# Side-chain requirements of a nanobody interface with EthD

A surface that mixes methionine, leucine and valine with histidine, glutamine and serine poses a chemical problem: a binder must cover the nonpolar groups without leaving the polar ones buried and unpaired. The site examined here presented such a mixture across helices and a strand of the ethyl tert-butyl ether degradation protein EthD from Microbacteriaceae. All structures were predicted, and the binding outcomes were computed from their interfaces rather than measured.

Target sequence: MNAGVPTGEVIIAFLNAVEGKEDEFNQWYTEQHLPEVVRLDGILAARRYALPAALRGHLPYSYATIYEIEGSAAEAMQRIHTAEYESHSDALDVSSMLMSPFEPFGVAVLPR

Starting nanobody: QVQLQESGGGLVQAGGSLRLSCAASGTIDYIFASGWYRQAPGKEREFVAAIIVGGRTLYADSVKGRFTISRDNAKNTVYLQMNSLKPEDTAVYYCAVSLVLSFNEENYAYWGQGTQVTVSS

In silico complex, binder last:
Amino acid sequence: MNAGVPTGEVIIAFLNAVEGKEDEFNQWYTEQHLPEVVRLDGILAARRYALPAALRGHLPYSYATIYEIEGSAAEAMQRIHTAEYESHSDALDVSSMLMSPFEPFGVAVLPR
Amino acid sequence: QVQLQESGGGLVQAGGSLRLSCAASGTIDYIFASGWYRQAPGKEREFVAAIIVGGRTLYADSVKGRFTISRDNAKNTVYLQMNSLKPEDTAVYYCAVSLVLSFNEENYAYWGQGTQVTVSS
Repeated sequence: MNAGVPTGEVIIAFLNAVEGKEDEFNQWYTEQHLPEVVRLDGILAARRYALPAALRGHLPYSYATIYEIEGSAAEAMQRIHTAEYESHSDALDVSSMLMSPFEPFGVAVLPR
Repeated sequence: QVQLQESGGGLVQAGGSLRLSCAASGTIDYIFASGWYRQAPGKEREFVAAIIVGGRTLYADSVKGRFTISRDNAKNTVYLQMNSLKPEDTAVYYCAVSLVLSFNEENYAYWGQGTQVTVSS
């Protein structure tokens, strides 16, 4: 148990593409943006998820990203949004974006 | 556990300018978005502008080109510069902050008391 320094925190992001720019968004985010993000201090990994096609339009988000963090997810979220990146895109719909830190709650439960 | 203090409202003639300020205090380490909303008498509260950490902004169409939101991270203060004011900008202006990175109003957990802006013709 970590005394005052949580480990295994994550950031969960929920995202949409700008209407009509979904291919551009997905190509940029996967091939350019995330590779730059994972090189920032405290970012161990990032994995993208897409809402299954049958569910699109029934939830307010079509995509999610889970970032695995070393140390504070809140501090990592600051670094993600203040860093200078080589690549840029206007295909991310920032108006609907939601990102939040999450802390571990209990231990991992594995199948047996 | 975030307190917001707005200032800078008042009476101004049409065409004039005002700058609103919103200072945040308390447990401010998780403020990832700040915004301004306004409510005119008899109307629903409406979005004006927001800024997230890193500086990206969003504006309502009715204020684009006239209003500018900015943030001083050292002072934990967000500003709304309002230029070319019109009588229809008359409203109570509310500062709000979100502890998650979102522009969506429903994620704004803390709200100021509001400051009156009155634009006379």

Numbering is sequential along each chain and follows no antibody scheme.

In the starting model, the binder's CDR1 placed Tyr30 against target Ala74 and Pro101, and Phe32 against target Ala74, Met77 and Gln78. In CDR2, Val53, Arg56 and Leu58 met target His81, Val94 and Ser95, respectively. In CDR3, Val100 lay on target Leu98 and Ser100, and Phe103 covered target Val94 and Ser95. Between them, Leu101 contacted target His81 and Met97 and formed a main-chain hydrogen bond with the backbone of target Met99.

Each candidate was made from, and compared with, the best design so far, called the reference.

## The loops facing the Ala74–Thr82 helix and the strand

The first candidate combined Y30R, F32S and V53S and ranked far lower than the starting design. Binder Arg30 only grazed target Ala74, and Ser32 hardly reached target Met77 and Gln78. Binder Ser53 exchanged packing on target His81 for a hydrogen bond to Gln78. One polar contact probably could not replace so much nonpolar packing, although the individual effects were not separated.

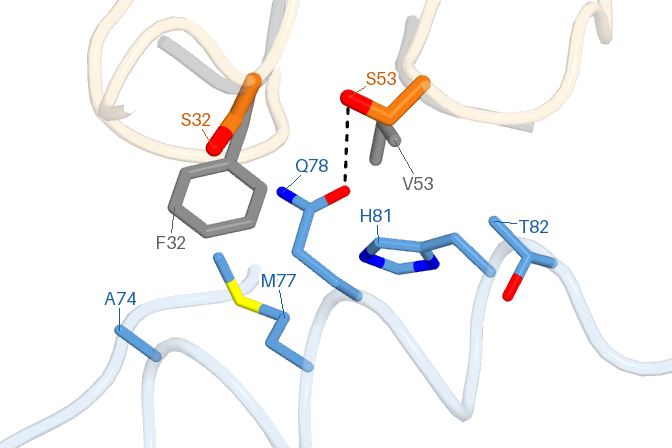
F32S and V53S near target Ala74, Met77, Gln78 and His81, with old side chains in gray, new ones in orange and target residues in blue. Dashes in these pictures mark polar contacts in a single prediction; the description keeps to bonds found in a majority of the models.

G54N with S102Y gave a much lower predicted affinity. Binder Gly54 had lightly touched target His81 and Thr82, as Ser102 had target Met97 and Leu98. The candidate could not be placed reliably, so crowding by either larger side chain remained a conjecture.

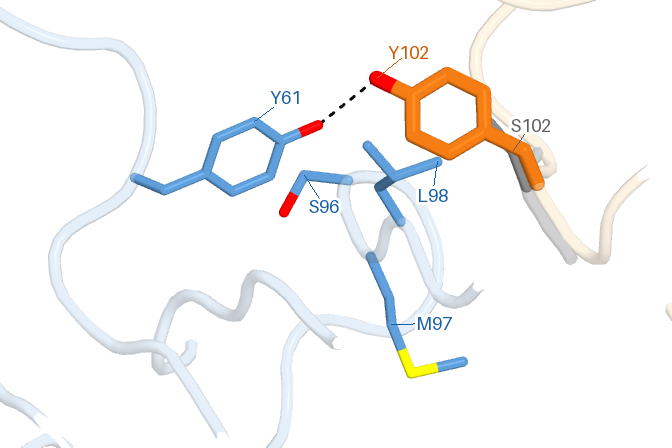
S102Y beside target Tyr61, Ser96, Met97 and Leu98.

L101G was predicted to be strongly deleterious. It removed the binder side chain that had rested on target His81 and Met97, and no dependable binding arrangement emerged. Glycine can still form backbone hydrogen bonds, but its flexibility and lack of packing may have destabilized the pairing with target Met99.

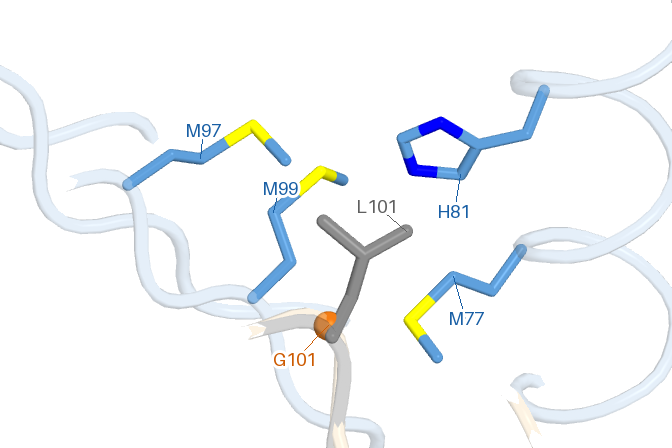
L101G among target Met77, His81, Met97 and Met99.

For G54L, the predicted effect was large and negative. The binder's glycine had sat close to target His81 and Thr82, and with leucine the orientation of the nanobody became uncertain. There was probably too little room beside the helix for a bulky side chain.

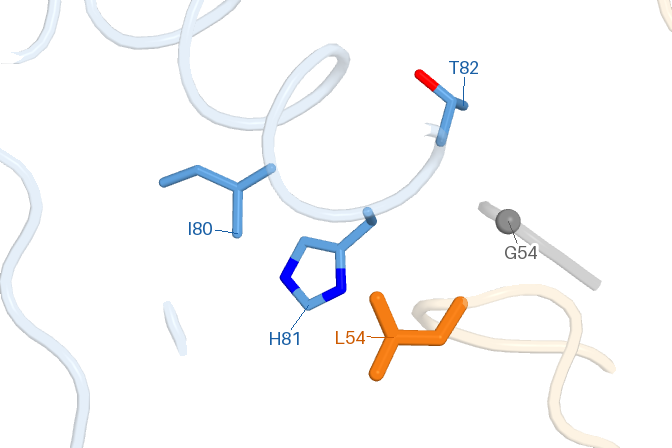
G54L laid onto the earlier design's pose, with target Ile80, His81 and Thr82.

## The Val94–Ser95 patch and the helix around His81

The candidate carrying R56Y and Y108F ranked higher and became the reference. Binder Tyr56 lay against target Val94, as arginine had, while binder position 108 made no persistent target contact in either form. An aromatic ring may suit a valine surface better than a flexible, charged side chain, but an indirect contribution from Phe108 could not be excluded.

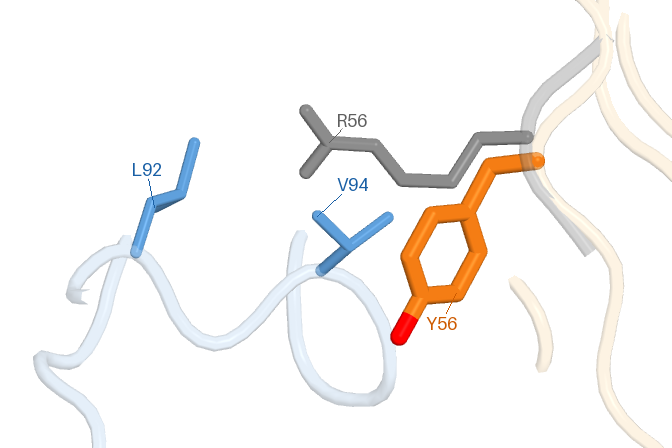
R56Y next to target Leu92 and Val94.

Together, F32I and L58F were predicted to be very harmful. In the reference, binder Phe32 spanned target Ala74, Met77 and Gln78, and Leu58 met target Ser95. The new complex was too uncertain to show whether losing one ring or adding the other mattered more.

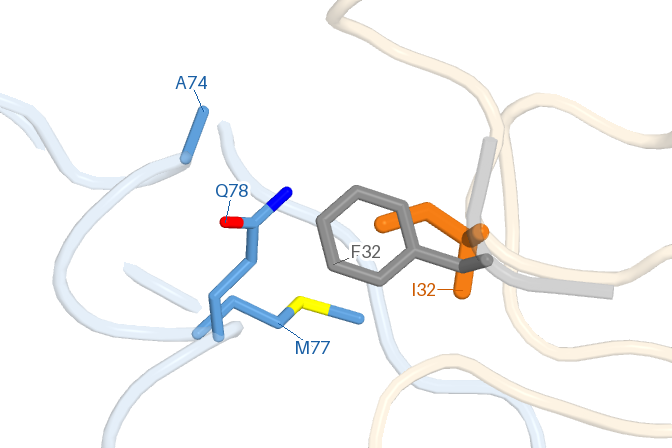
F32I opposite target Ala74, Met77 and Gln78.

V53I was predicted to be neutral and was not carried forward. Binder Ile53 kept the contact with target His81 and also reached Gln78, while binder Tyr30 gained packing on target Glu75 and Gln78 and a hydrogen bond to the latter. The extra carbon was apparently accommodated, but the added contacts brought no clear advantage.

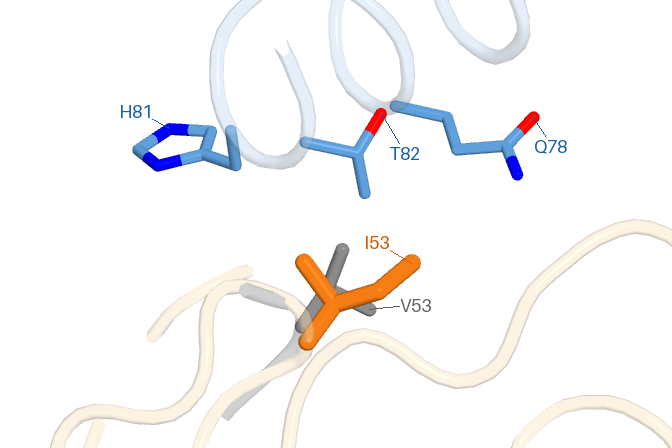
V53I alongside target Gln78, His81 and Thr82.

Predicted affinity was far lower with F32Y and F103H. The binder's two phenylalanines had covered the target helix around Met77 and the Val94–Ser95 patch, and their replacements yielded no trustworthy pose. Both new side chains were aromatic but more polar, suggesting that a ring alone was insufficient at one or both positions.

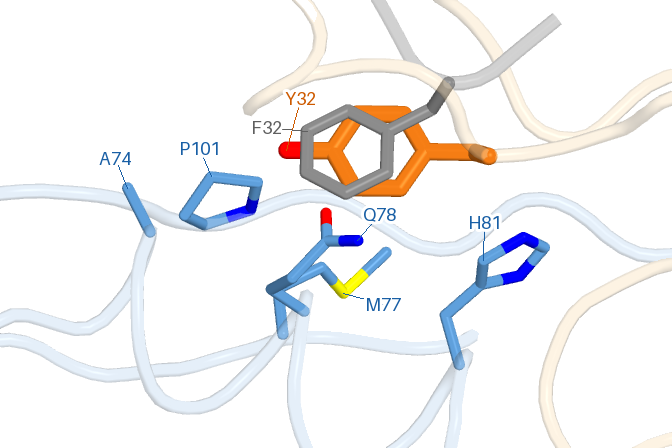
F32Y with target Ala74, Met77, Gln78, His81 and Pro101.

G54S was predicted to be beneficial and joined R56Y and Y108F in the reference. Where glycine had only brushed target His81 and Thr82, binder Ser54 packed against His81. Binder Tyr30 also gained contacts with target Glu75 and Gln78. Serine appeared small enough to fill a space that had not accommodated leucine.

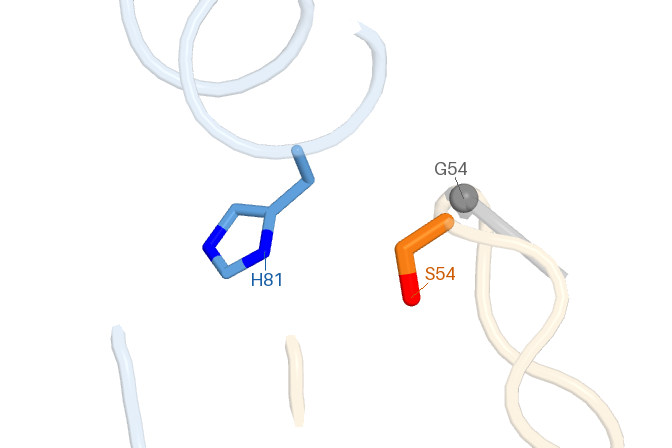
G54S beside target His81.

The combination of Y30F, S54L and L101I ranked far below this new reference. Binder Phe30 kept target Ala74 but lost Glu75 and Gln78, and binder Phe32 lost Ala74. Leu54 met target Tyr85 instead of His81, while Ile101 contacted target Met77, Met97 and Met99 and retained the backbone bond. Binder Val53 gained a backbone hydrogen bond to target His81, and Tyr56 reached target Leu92. These changes suggested a shifted binder, possibly displaced by Leu54, given the earlier result for G54L alone.

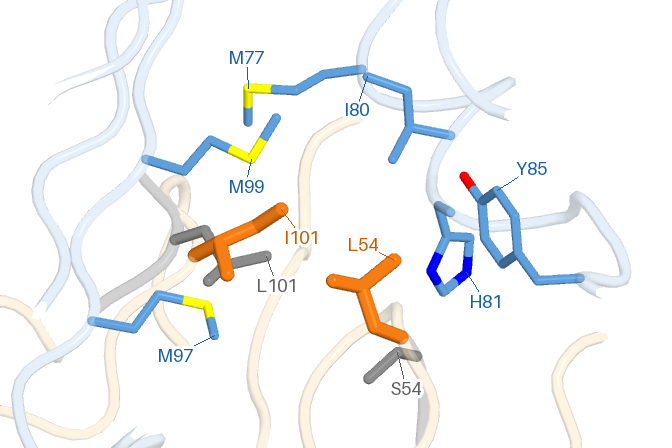
L101I and S54L with target Met77, His81, Tyr85, Met97 and Met99.

## CDR1 against Ala74, Glu75 and Gln78

F32N had a strongly negative predicted effect. Binder Asn32 formed a hydrogen bond to target Gln78 but gave up the ring's packing across Ala74, Met77 and Gln78. Binder Tyr30 lost target Glu75 and Gln78, although Leu101 gained packing on target Met99. This stretch of helix seemed to need broad nonpolar cover more than a hydrogen-bond partner.

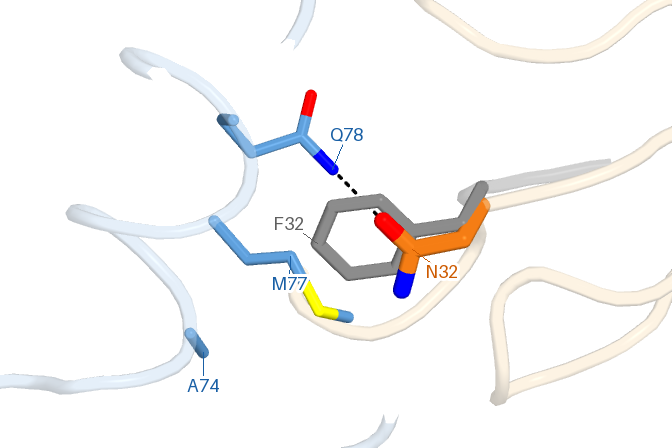
F32N facing target Ala74, Met77 and Gln78.

With Y30L and L58V, predicted affinity was lower. Binder Leu30 only skimmed target Ala74, whereas tyrosine had covered Ala74, Glu75 and Gln78, and the shorter Val58 scarcely reached target Ser95. Reduced reach at either position could have accounted for the decline.

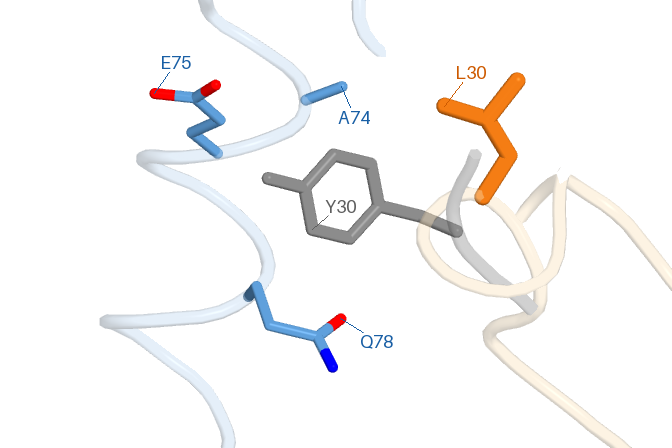
Y30L near target Ala74, Glu75 and Gln78.

## CDR2 and CDR3 around His81 and the methionines

V100E, L101I and F103N were jointly predicted to be highly deleterious. The original binder residues had contacted target Ser100, the His81 and Met97 pair, and the Val94–Ser95 patch, respectively. No reliable complex was obtained. Placing a charge beside the strand and removing an aromatic ring were both plausible costs, but neither was isolated.

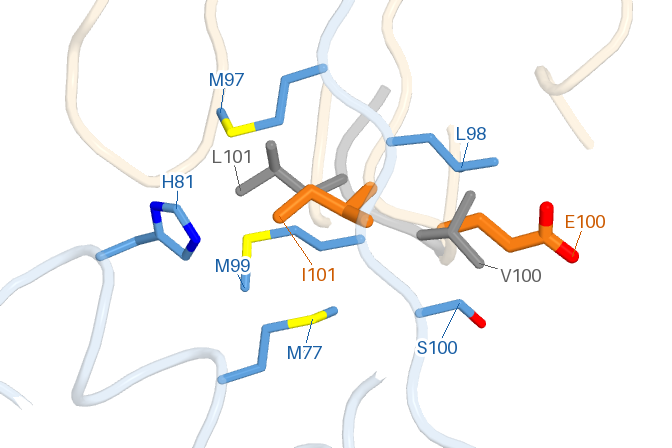
L101I and V100E laid onto the earlier design's pose, with target Met77, His81 and Met97 through Ser100.

The V53A candidate ranked much lower. Binder Ala53 made only glancing contact with target His81 and Thr82. Binder Tyr30 also lost target Glu75 and Gln78, and Phe32 lost target Ala74, while Leu101 added packing on target Met99. Since isoleucine had been tolerated, position 53 probably needed at least the bulk of valine to seat the loops on the helix.

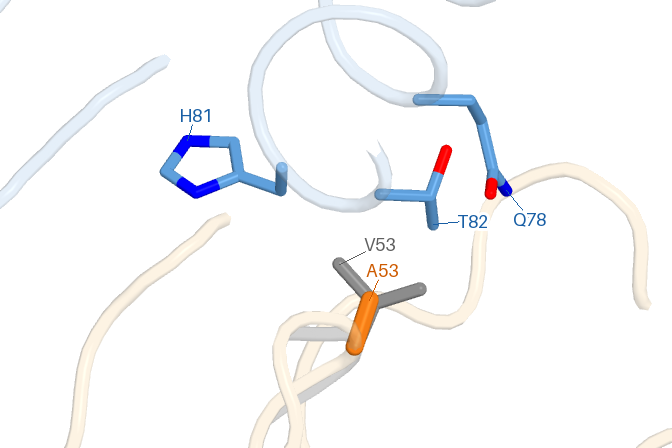
V53A next to target Gln78, His81 and Thr82.

Introducing Y30N, I52V and L101R lowered predicted affinity sharply. Binder Tyr30 had lain along the target helix, Ile52 had lightly touched target Val94 and Met97, and Leu101 had sat against target His81 and Met97. The new contacts could not be assigned with confidence. Burying arginine near methionines would be expected to be costly, though the other substitutions may have contributed.

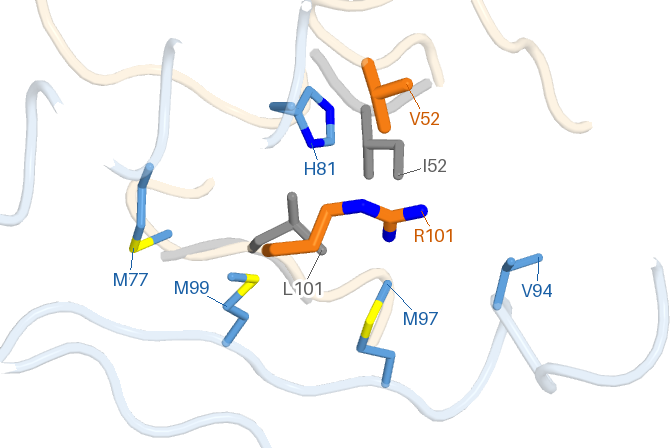
L101R and I52V among target Met77, His81, Val94, Met97 and Met99.

L101Y was predicted to be severely harmful. Binder Tyr101 preserved the leucine's contacts and backbone bond and added packing on target Val94 and Met99. However, binder Tyr30 lost target Glu75 and Gln78, and Phe32 lost target Ala74. The larger ring may have gained its local contacts at the expense of the fit of CDR1.

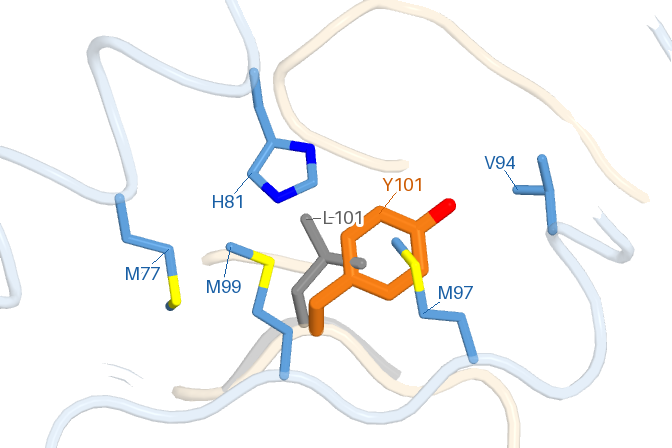
L101Y with target Met77, His81, Val94, Met97 and Met99.

The predicted effect of I52T was negative. Binder Ile52 had only marginal contact with target Val94 and Met97, and threonine had no lasting contact at all. Binder Phe32 lost target Ala74, while Leu101 gained packing on target Met99. Isoleucine may therefore have supported the neighboring loops in a way that a smaller, polar residue could not.

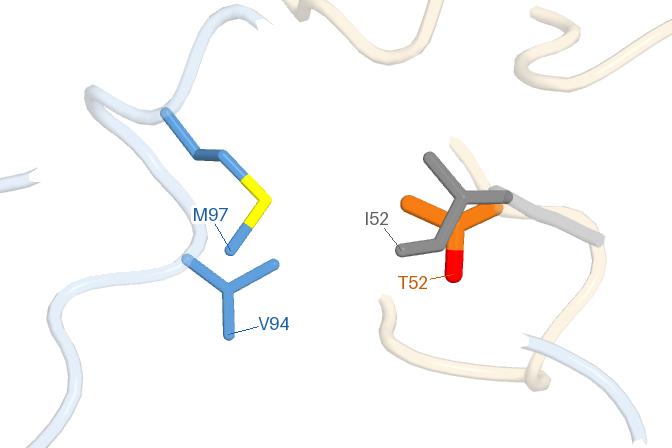
I52T near target Val94 and Met97.

The candidate with L101V, S102T and N107L had a higher predicted affinity and became the reference. Binder Val101 kept target His81 and the backbone bond, and traded packing on Met97 for Met77 and Met99. Binder Thr102, like serine, only grazed target Met97 and Leu98, whereas Leu107 settled against target Leu98, which asparagine had hardly reached. The leucine pairing and the compact valine were both plausible sources of the gain, but no substitution was tested alone.

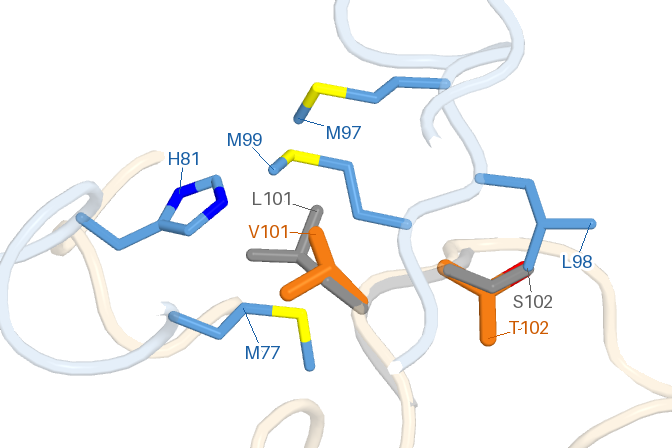
L101V and S102T beside target Met77, His81, Met97, Leu98 and Met99.

## The interface as a whole

The best design carried G54S, R56Y, L101V, S102T, N107L and Y108F. It ranked far higher than the starting nanobody, and its interface was predicted with confidence.

Final nanobody: QVQLQESGGGLVQAGGSLRLSCAASGTIDYIFASGWYRQAPGKEREFVAAIIVSGYTLYADSVKGRFTISRDNAKNTVYLQMNSLKPEDTAVYYCAVSLVVTFNEELFAYWGQGTQVTVSS

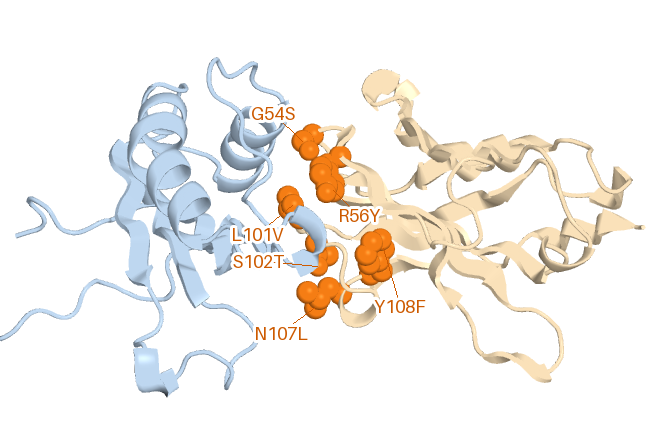
The final complex, with the target in pale blue, the binder in pale orange and side chains that differ from the start as orange spheres.

The predictions favored a largely nonpolar binder surface with closely matched side-chain sizes. Along the target's Ala74–Thr82 helix, this meant phenylalanine at binder position 32, valine or isoleucine at 53, and a small serine at 54. Binder Tyr30 also belonged to this surface, although it was only ever replaced alongside other residues. Over target Val94 and Ser95, the preferred set was binder Tyr56, Leu58 and Phe103, with Ile52 nearby.

At the strand, the models favored a medium-sized aliphatic residue at binder position 101, leucine or valine, with its backbone bonded to target Met99. Isoleucine there appeared only in poorly ranked combinations and remained unresolved. Binder Val100 and Leu107 supplied nonpolar cover for target Leu98.

The predictions argued against bulk at binder position 54, glycine or tyrosine at 101, alanine at 53, and smaller polar residues at 32 or 52. Added hydrogen bonds or local contacts did not compensate when CDR1 lost its packing on the helix.